# Designing a minibinder for a DUF3052 domain-containing protein

Target, a DUF3052 domain-containing protein: MSATAGQADGVRSPADRFGIEPGMVVMEMGYDDDVDEDLRESLAERCGELVDEDTDEVVDAVLLWYRDGDGDLFELLTDALGPLADTGVVWLLTPKAGRDGHVEPSEVSESAPTAGLQQTSTVNAGKDWTAARLVSPRGAKKK

Starting binder: GINVNLQEIPEGYYIEPDIFEPYKQEGADVSIAPYDDEINLFVYFYENGKLLIVEGWVKSKEEVEKFVELAKKIWEANQ

All structures and outcomes here are computed predictions, with nothing measured in a lab.

## Design 1

What consequence does mutating isoleucine 9 to glycine and tyrosine 35 to leucine have for binding?

Prediction: Binding becomes weaker. In the starting binder, Ile9 rests on the target's Thr120, while Tyr35 hydrogen-bonds to Asn124 and the Gly126 backbone and lies against Gly126 and Lys127. Glycine has no side chain and leucine's cannot hydrogen-bond, so either change could be responsible. The variant has no reliable placement on the target, and the starting binder remains the running best.

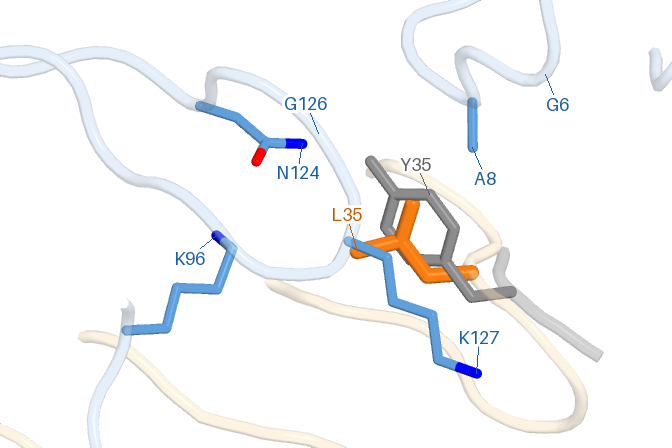
Tyrosine 35 to leucine, overlaid on the earlier pose near the target's Asn124, Gly126 and Lys127, with the old side chain gray, the new one orange and target residues blue. Throughout, dashed lines are the polar contacts of just the one model drawn; the text goes by what most predictions agree on, which may be fewer bonds.

## Design 2

Suppose proline 17 were changed to aspartate. Would this become a poorer binder?

Prediction: Yes, a poorer one. The binder's Pro17, in a loop, has no consistent target contact. Aspartate forms a salt bridge with the target's Arg17, touches Val123 and hydrogen-bonds to the Asn124 backbone. However, the binder shifts: its Glu11 gains a backbone hydrogen bond to Gln118, but its Pro10 and Tyr13 leave that residue, and Tyr13 also leaves Ala140. The new bonds apparently do not repay the lost packing.

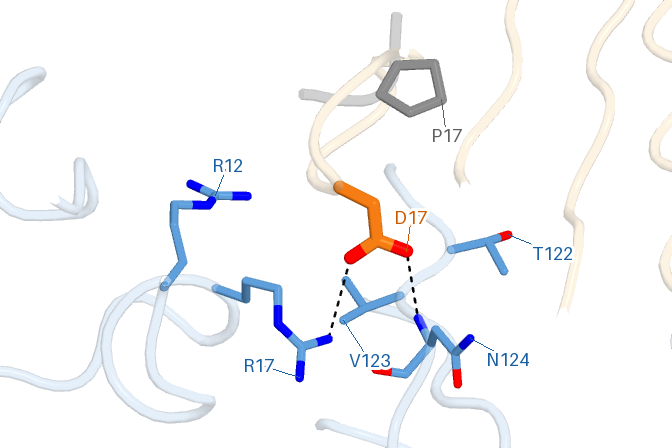
Proline 17 to aspartate near the target's Arg17, Val123 and Asn124, with the old binder overlaid on the new pose.

## Design 3

Up, down, or flat: binding after tyrosine 35 to histidine?

Prediction: Down, by a lot. No dependable bound arrangement emerges. Histidine is aromatic and polar but shorter than tyrosine, so it probably cannot both reach the target's Asn124 and Gly126 and cover Lys127. Leucine, in design 1, lacks that reach too.

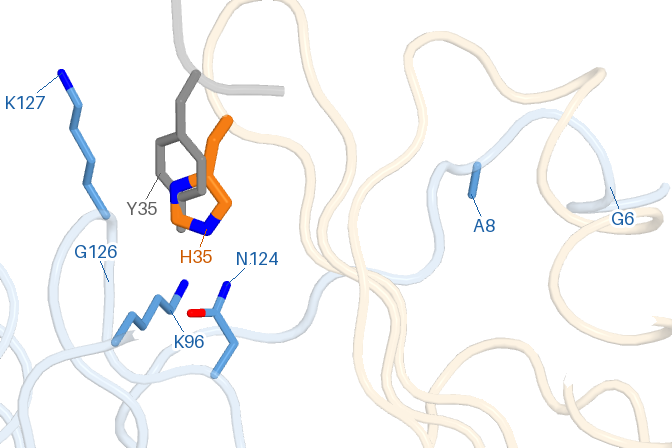
Tyrosine 35 to histidine near the target's Asn124, Gly126 and Lys127.

## Design 4

Does isoleucine 9 to tyrosine strengthen the binder's hold on the target?

Prediction: No, binding gets weaker. Isoleucine sits against the target's Thr120, whereas tyrosine only grazes Ser109 and Gln119. The binder moves, gaining a hydrogen bond from its Asn40 to Asn124 but losing the contacts of its Pro10 with Gln118 and its Tyr13 with Ala140. The ring may be too bulky for this loop position.

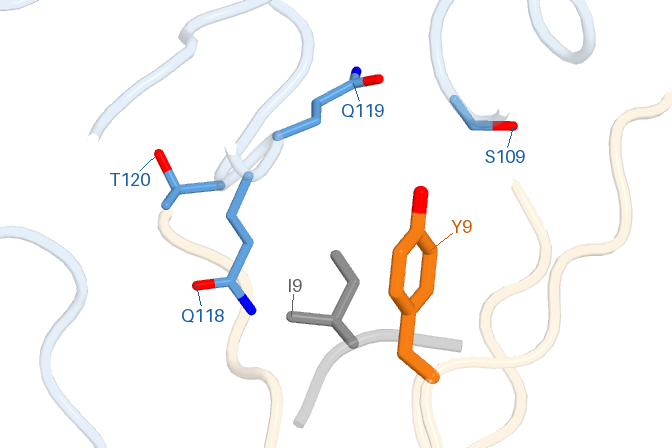
Isoleucine 9 to tyrosine near the target's Ser109, Gln119 and Thr120.

## Design 5

Compared with the running best, does the glycine 12 to asparagine version bind better?

Prediction: No, binding declines. Glycine brushes the target's Lys141, and asparagine brushes Lys142. The binder's Asn40 gains a hydrogen bond to Asn124, while its Pro10 comes off Gln118. These small changes explain little, though the loop may prefer glycine's backbone freedom.

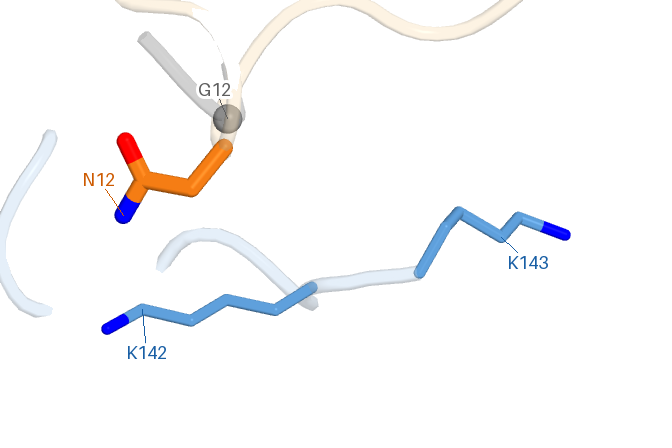
Glycine 12 to asparagine near the target's Lys142 and Lys143.

## Design 6

What's the verdict on tyrosine 14 to phenylalanine?

Prediction: Neutral, with binding about the same. Both rings only skim the target's Thr120, so the hydroxyl seems dispensable. The binder's Gln7 and Asn40 gain hydrogen bonds to Thr122 and Asn124, respectively, without evident benefit. The mutation is not kept.

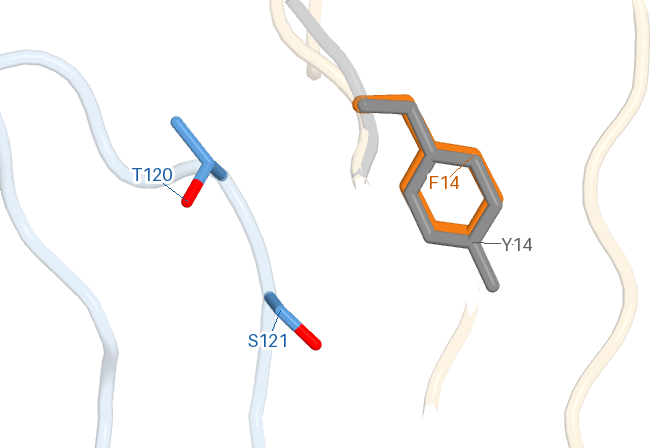
Tyrosine 14 to phenylalanine near the target's Thr120 and Ser121.

## Design 7

What does proline 34 to glutamate do to binding?

Prediction: Essentially nothing. Proline lies against the target's Ala8, while glutamate finds no lasting partner. The binder's Asp36 also loses its salt bridge with Lys127. Neither contact appears essential, and the starting binder is still the running best.

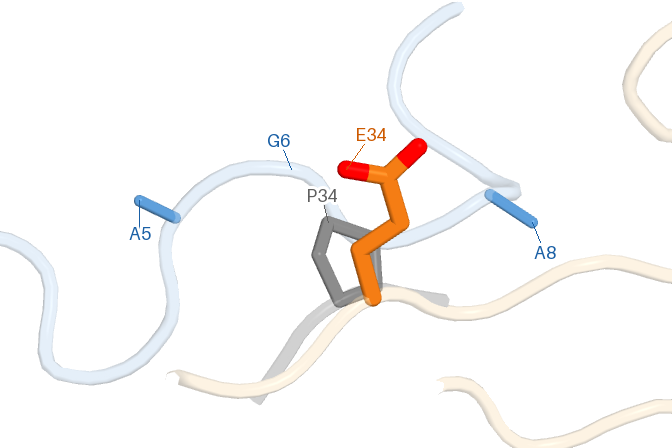
Proline 34 to glutamate near the target's Ala5, Gly6 and Ala8.

## Design 8

Suppose asparagine 3 were changed to serine. Would the binder be poorer for it?

Prediction: No, it would be better. In the binder's first strand, asparagine lightly touches the target's Ala97 and His102; the smaller serine lightly touches Ala97 and Pro105. Elsewhere, the binder's Pro10 loses contact with Gln118. The contacts do not account for the gain. Ser3 is carried forward in the new running best.

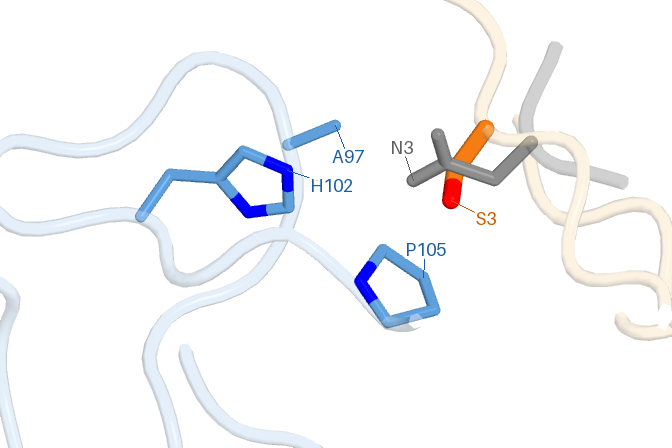
Asparagine 3 to serine near the target's Ala97, His102 and Pro105.

## Design 9

Up, down, or flat: binding after isoleucine 32 to valine?

Prediction: Up. Isoleucine, in the binder's third strand, makes no regular target contact, and valine just grazes the target's Ala8. The binder's Asp18 stops resting on the target's Arg17. Removing one carbon might help the binder's own packing, but the interface offers no clear reason. Val32 joins Ser3 in the running best.

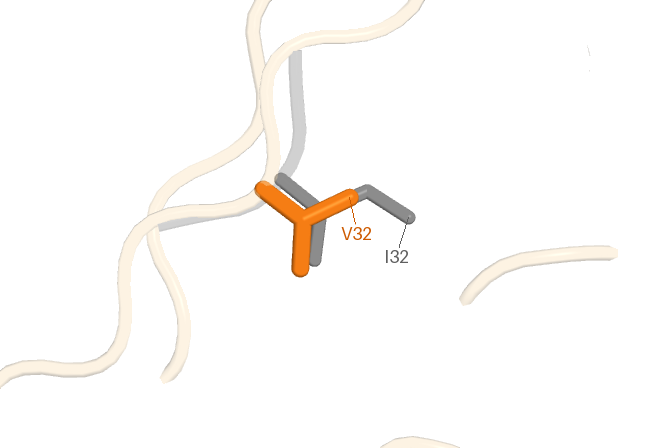
Isoleucine 32 to valine, with no target residue close enough to draw.

## Design 10

Does serine 31 to asparagine tighten the binder's grip?

Prediction: No, binding weakens. Neither side chain keeps in touch with the target, yet the binder repositions. Its Gln7 gains a hydrogen bond to Gln119, while its Tyr13 leaves Pro137 and its Phe42 leaves Val123. The effect is presumably indirect, perhaps because asparagine is less suited to a strand.

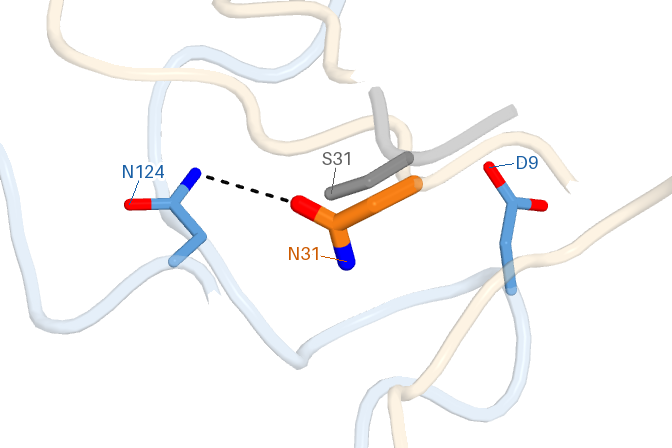
Serine 31 to asparagine near the target's Asp9 and Asn124.

## Design 11

Against the running best, does the tyrosine 13 to tryptophan version show improved binding?

Prediction: No, binding declines sharply. Tyrosine nestles against the target's Gln118, Thr120 and Pro137, but tryptophan keeps only a faint contact with Thr120. The binder shifts, and although its Asn40 now presses on Lys96, its Ile9 leaves Gln119 and its Asp18 loses a salt bridge with Arg12. The double ring probably does not fit where the single ring does.

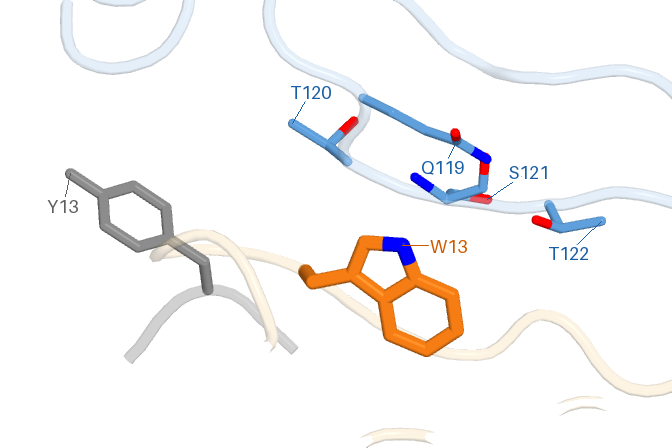
Tyrosine 13 to tryptophan near the target's Gln119 and Thr120, with the old binder overlaid on the new pose.

## Design 12

What's the verdict on phenylalanine 20 to arginine together with phenylalanine 42 to threonine?

Prediction: Unfavourable, with weaker binding. The binder's Phe20 touches the target's Gly10, and its Phe42 covers Lys96, Val123 and Asn124. Neither replacement holds a contact. The binder's Tyr35 gains a hydrogen bond to the Gly126 backbone and its Glu38 a salt bridge with Arg99, but its Asp36 loses the bridge with Lys127, and its Asn40 trades a hydrogen bond to Lys96 for packing. Losing aromatic surface is a plausible cause, though the two mutations cannot be separated.

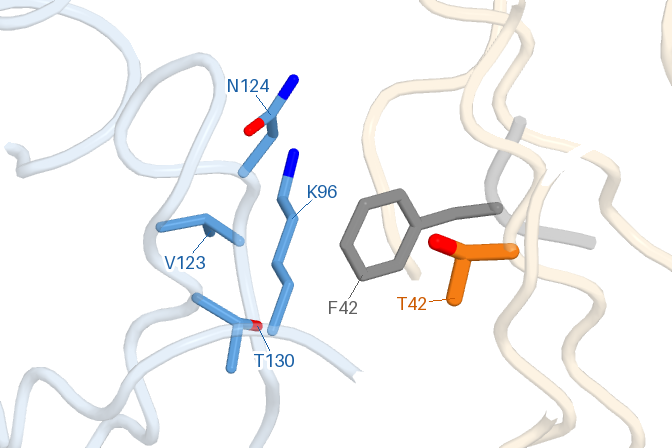
Phenylalanine 42 to threonine near the target's Lys96, Val123, Asn124 and Thr130.

## Design 13

What consequence does tyrosine 13 to glutamine have for binding?

Prediction: Binding becomes weaker. Glutamine only skims the target's Gln118 and Thr120 and misses Pro137, all of which tyrosine packs against. The binder's Ile9 also comes off Gln119, and its Ile15 off Thr120. Together with the tryptophan result, this suggests the site wants a flat ring of about tyrosine's size.

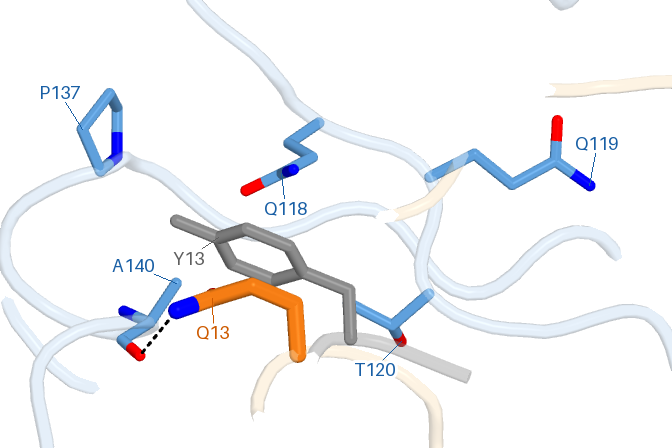
Tyrosine 13 to glutamine near the target's Gln118, Thr120 and Pro137.

## Design 14

Suppose tryptophan 57 were changed to phenylalanine. Would this be a poorer binder?

Prediction: Yes, a poorer one. Tryptophan, in the binder's fifth strand, lightly touches the target's Lys96, Arg99 and Lys127, while phenylalanine sits more firmly on Lys96 alone. The broader ring may suit this cluster of positive side chains, though such light contacts leave the reason uncertain.

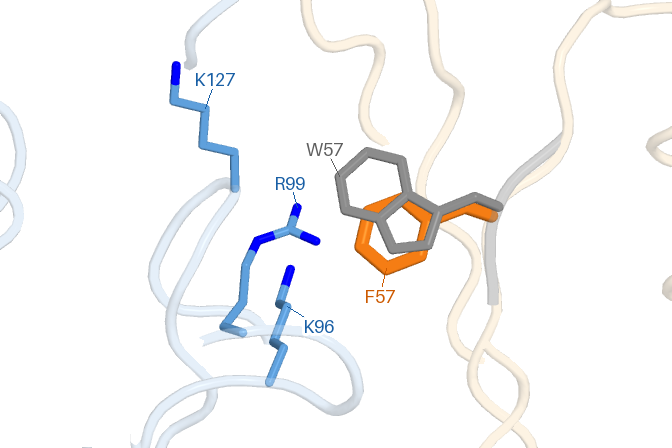
Tryptophan 57 to phenylalanine near the target's Lys96, Arg99 and Lys127.

## Design 15

Up, down, or flat: binding after asparagine 5 to methionine and glutamine 7 to methionine?

Prediction: Up. The binder's Met5 rests on the target's Pro105, as asparagine does. Met7 settles onto Gln119, where glutamine only brushes Gln119 and Thr122. The binder shifts, bringing its Phe42 onto Thr130 and easing the side chains of its Tyr13 and Ile15 off Thr120. Flexible, nonpolar side chains may suit the proline ring and the carbons of Gln119, but neither mutation can be credited alone. Both join Ser3 and Val32 in the running best.

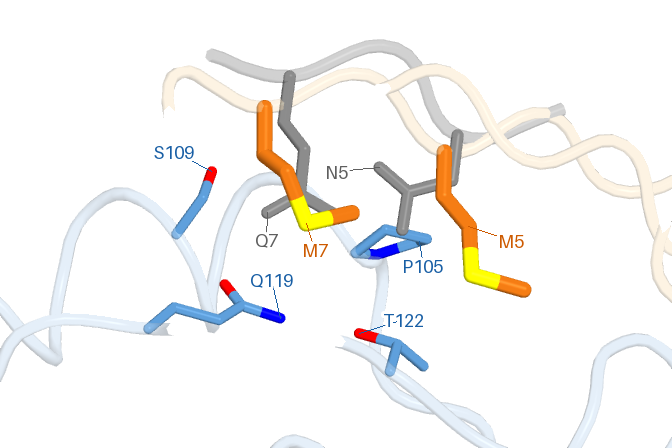
Asparagine 5 to methionine and glutamine 7 to methionine near the target's Pro105, Gln119 and Thr122.

## Design 16

Does asparagine 40 to glutamine strengthen the binder's hold?

Prediction: No, binding gets much weaker. Asparagine, in the binder's fourth strand, hydrogen-bonds to the target's Lys96. With glutamine, the binder has no convincing position on the target. The amide group is the same, so the extra carbon probably misplaces it or crowds its neighbours.

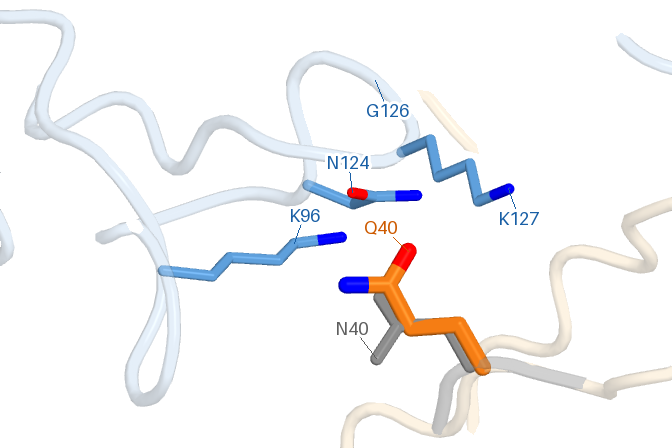
Asparagine 40 to glutamine, overlaid on the earlier pose near the target's Lys96, Asn124 and Lys127.

## Design 17

With Ser3, Met5, Met7 and Val32 in place, does isoleucine 9 to tyrosine improve on the running best?

Prediction: No, binding declines steeply. Isoleucine lies against the target's Gln119 and Thr120. Tyrosine packs against Thr120 and hydrogen-bonds to its backbone, but the binder moves. Its Met5 gains contact with Gln119, and its Asn40 and Glu55 pack against Lys96, while its Tyr13 leaves Ala140 and its Ile15 loses the backbone-to-backbone hydrogen bond with Thr120. As in design 4, the ring seems to displace the loop.

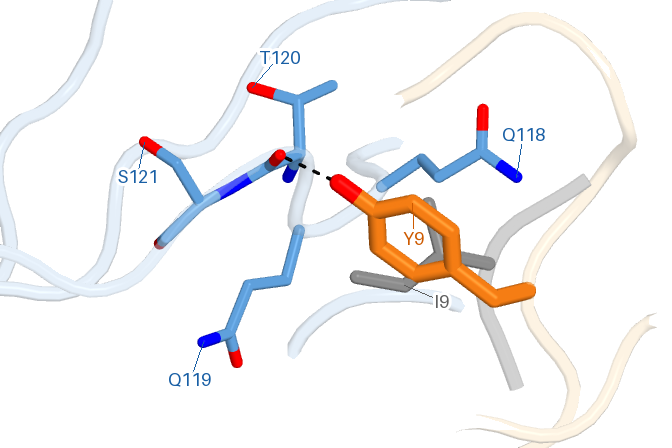
Isoleucine 9 to tyrosine near the target's Gln118, Gln119 and Thr120.

## Design 18

What's the verdict on tyrosine 14 to tryptophan?

Prediction: Unfavourable, with weaker binding. Tyrosine skims the target's Thr120 and Ser121, while tryptophan presses on Ser121. That closer contact does not explain the decline. Since phenylalanine is tolerated here, the larger ring may strain the loop.

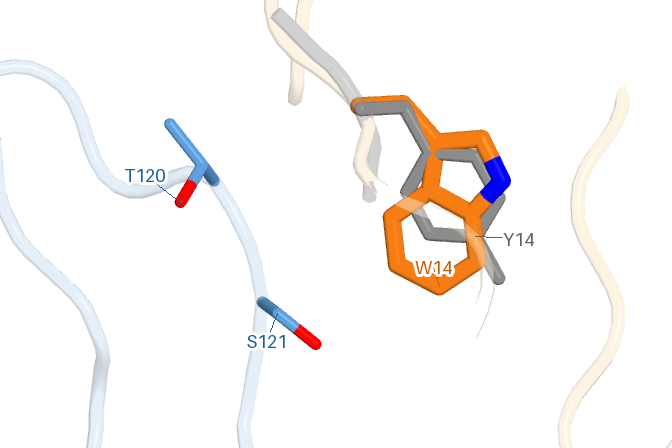
Tyrosine 14 to tryptophan near the target's Thr120 and Ser121.

## The best design and what the target wants

The best overall is design 15, which carries Ser3, Met5, Met7 and Val32. Its interface is modelled with confidence, and it is predicted to bind far better than the starting binder.

Final binder: GISVMLMEIPEGYYIEPDIFEPYKQEGADVSVAPYDDEINLFVYFYENGKLLIVEGWVKSKEEVEKFVELAKKIWEANQ

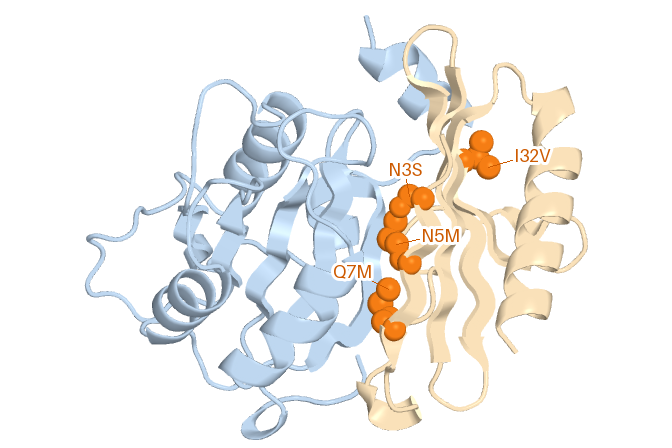
The whole final complex, with the target pale blue, the binder pale orange and the side chains that differ from the start as orange spheres.

The predictions favor a binder that follows the target's strand from Gln118 to Asn124. At one end, they favor the binder's compact, nonpolar Ile9 on Gln119 and Thr120, and its Tyr13 ring on Gln118, Pro137 and Ala140. The methionine pair at binder positions 5 and 7 adds nonpolar cover for Pro105 and Gln119. Along the strand, the binder's Ile15 pairs backbones with Thr120, its Tyr44 hydrogen-bonds to the Thr122 backbone and its Ile53 rests on Thr122, though none of these three is varied.

At the other end, the predictions favor the binder's Tyr35 for bonding to Asn124 and covering Gly126 and Lys127, and its short Asn40 amide for bonding to Lys96. Its Phe42 spans Lys96, Val123, Asn124 and Thr130, but is replaced only as part of a pair. At the margins, the binder does better with the smaller Ser3 and Val32, and with Gly12, Pro17, Ser31 and Trp57 left alone.

The predictions argue against larger rings at binder positions 9, 13 and 14, a ringless glutamine at 13, a shorter side chain at 35 and a longer one at 40. They also discourage adding a salt bridge or hydrogen bond at the cost of moving the binder off its existing contacts.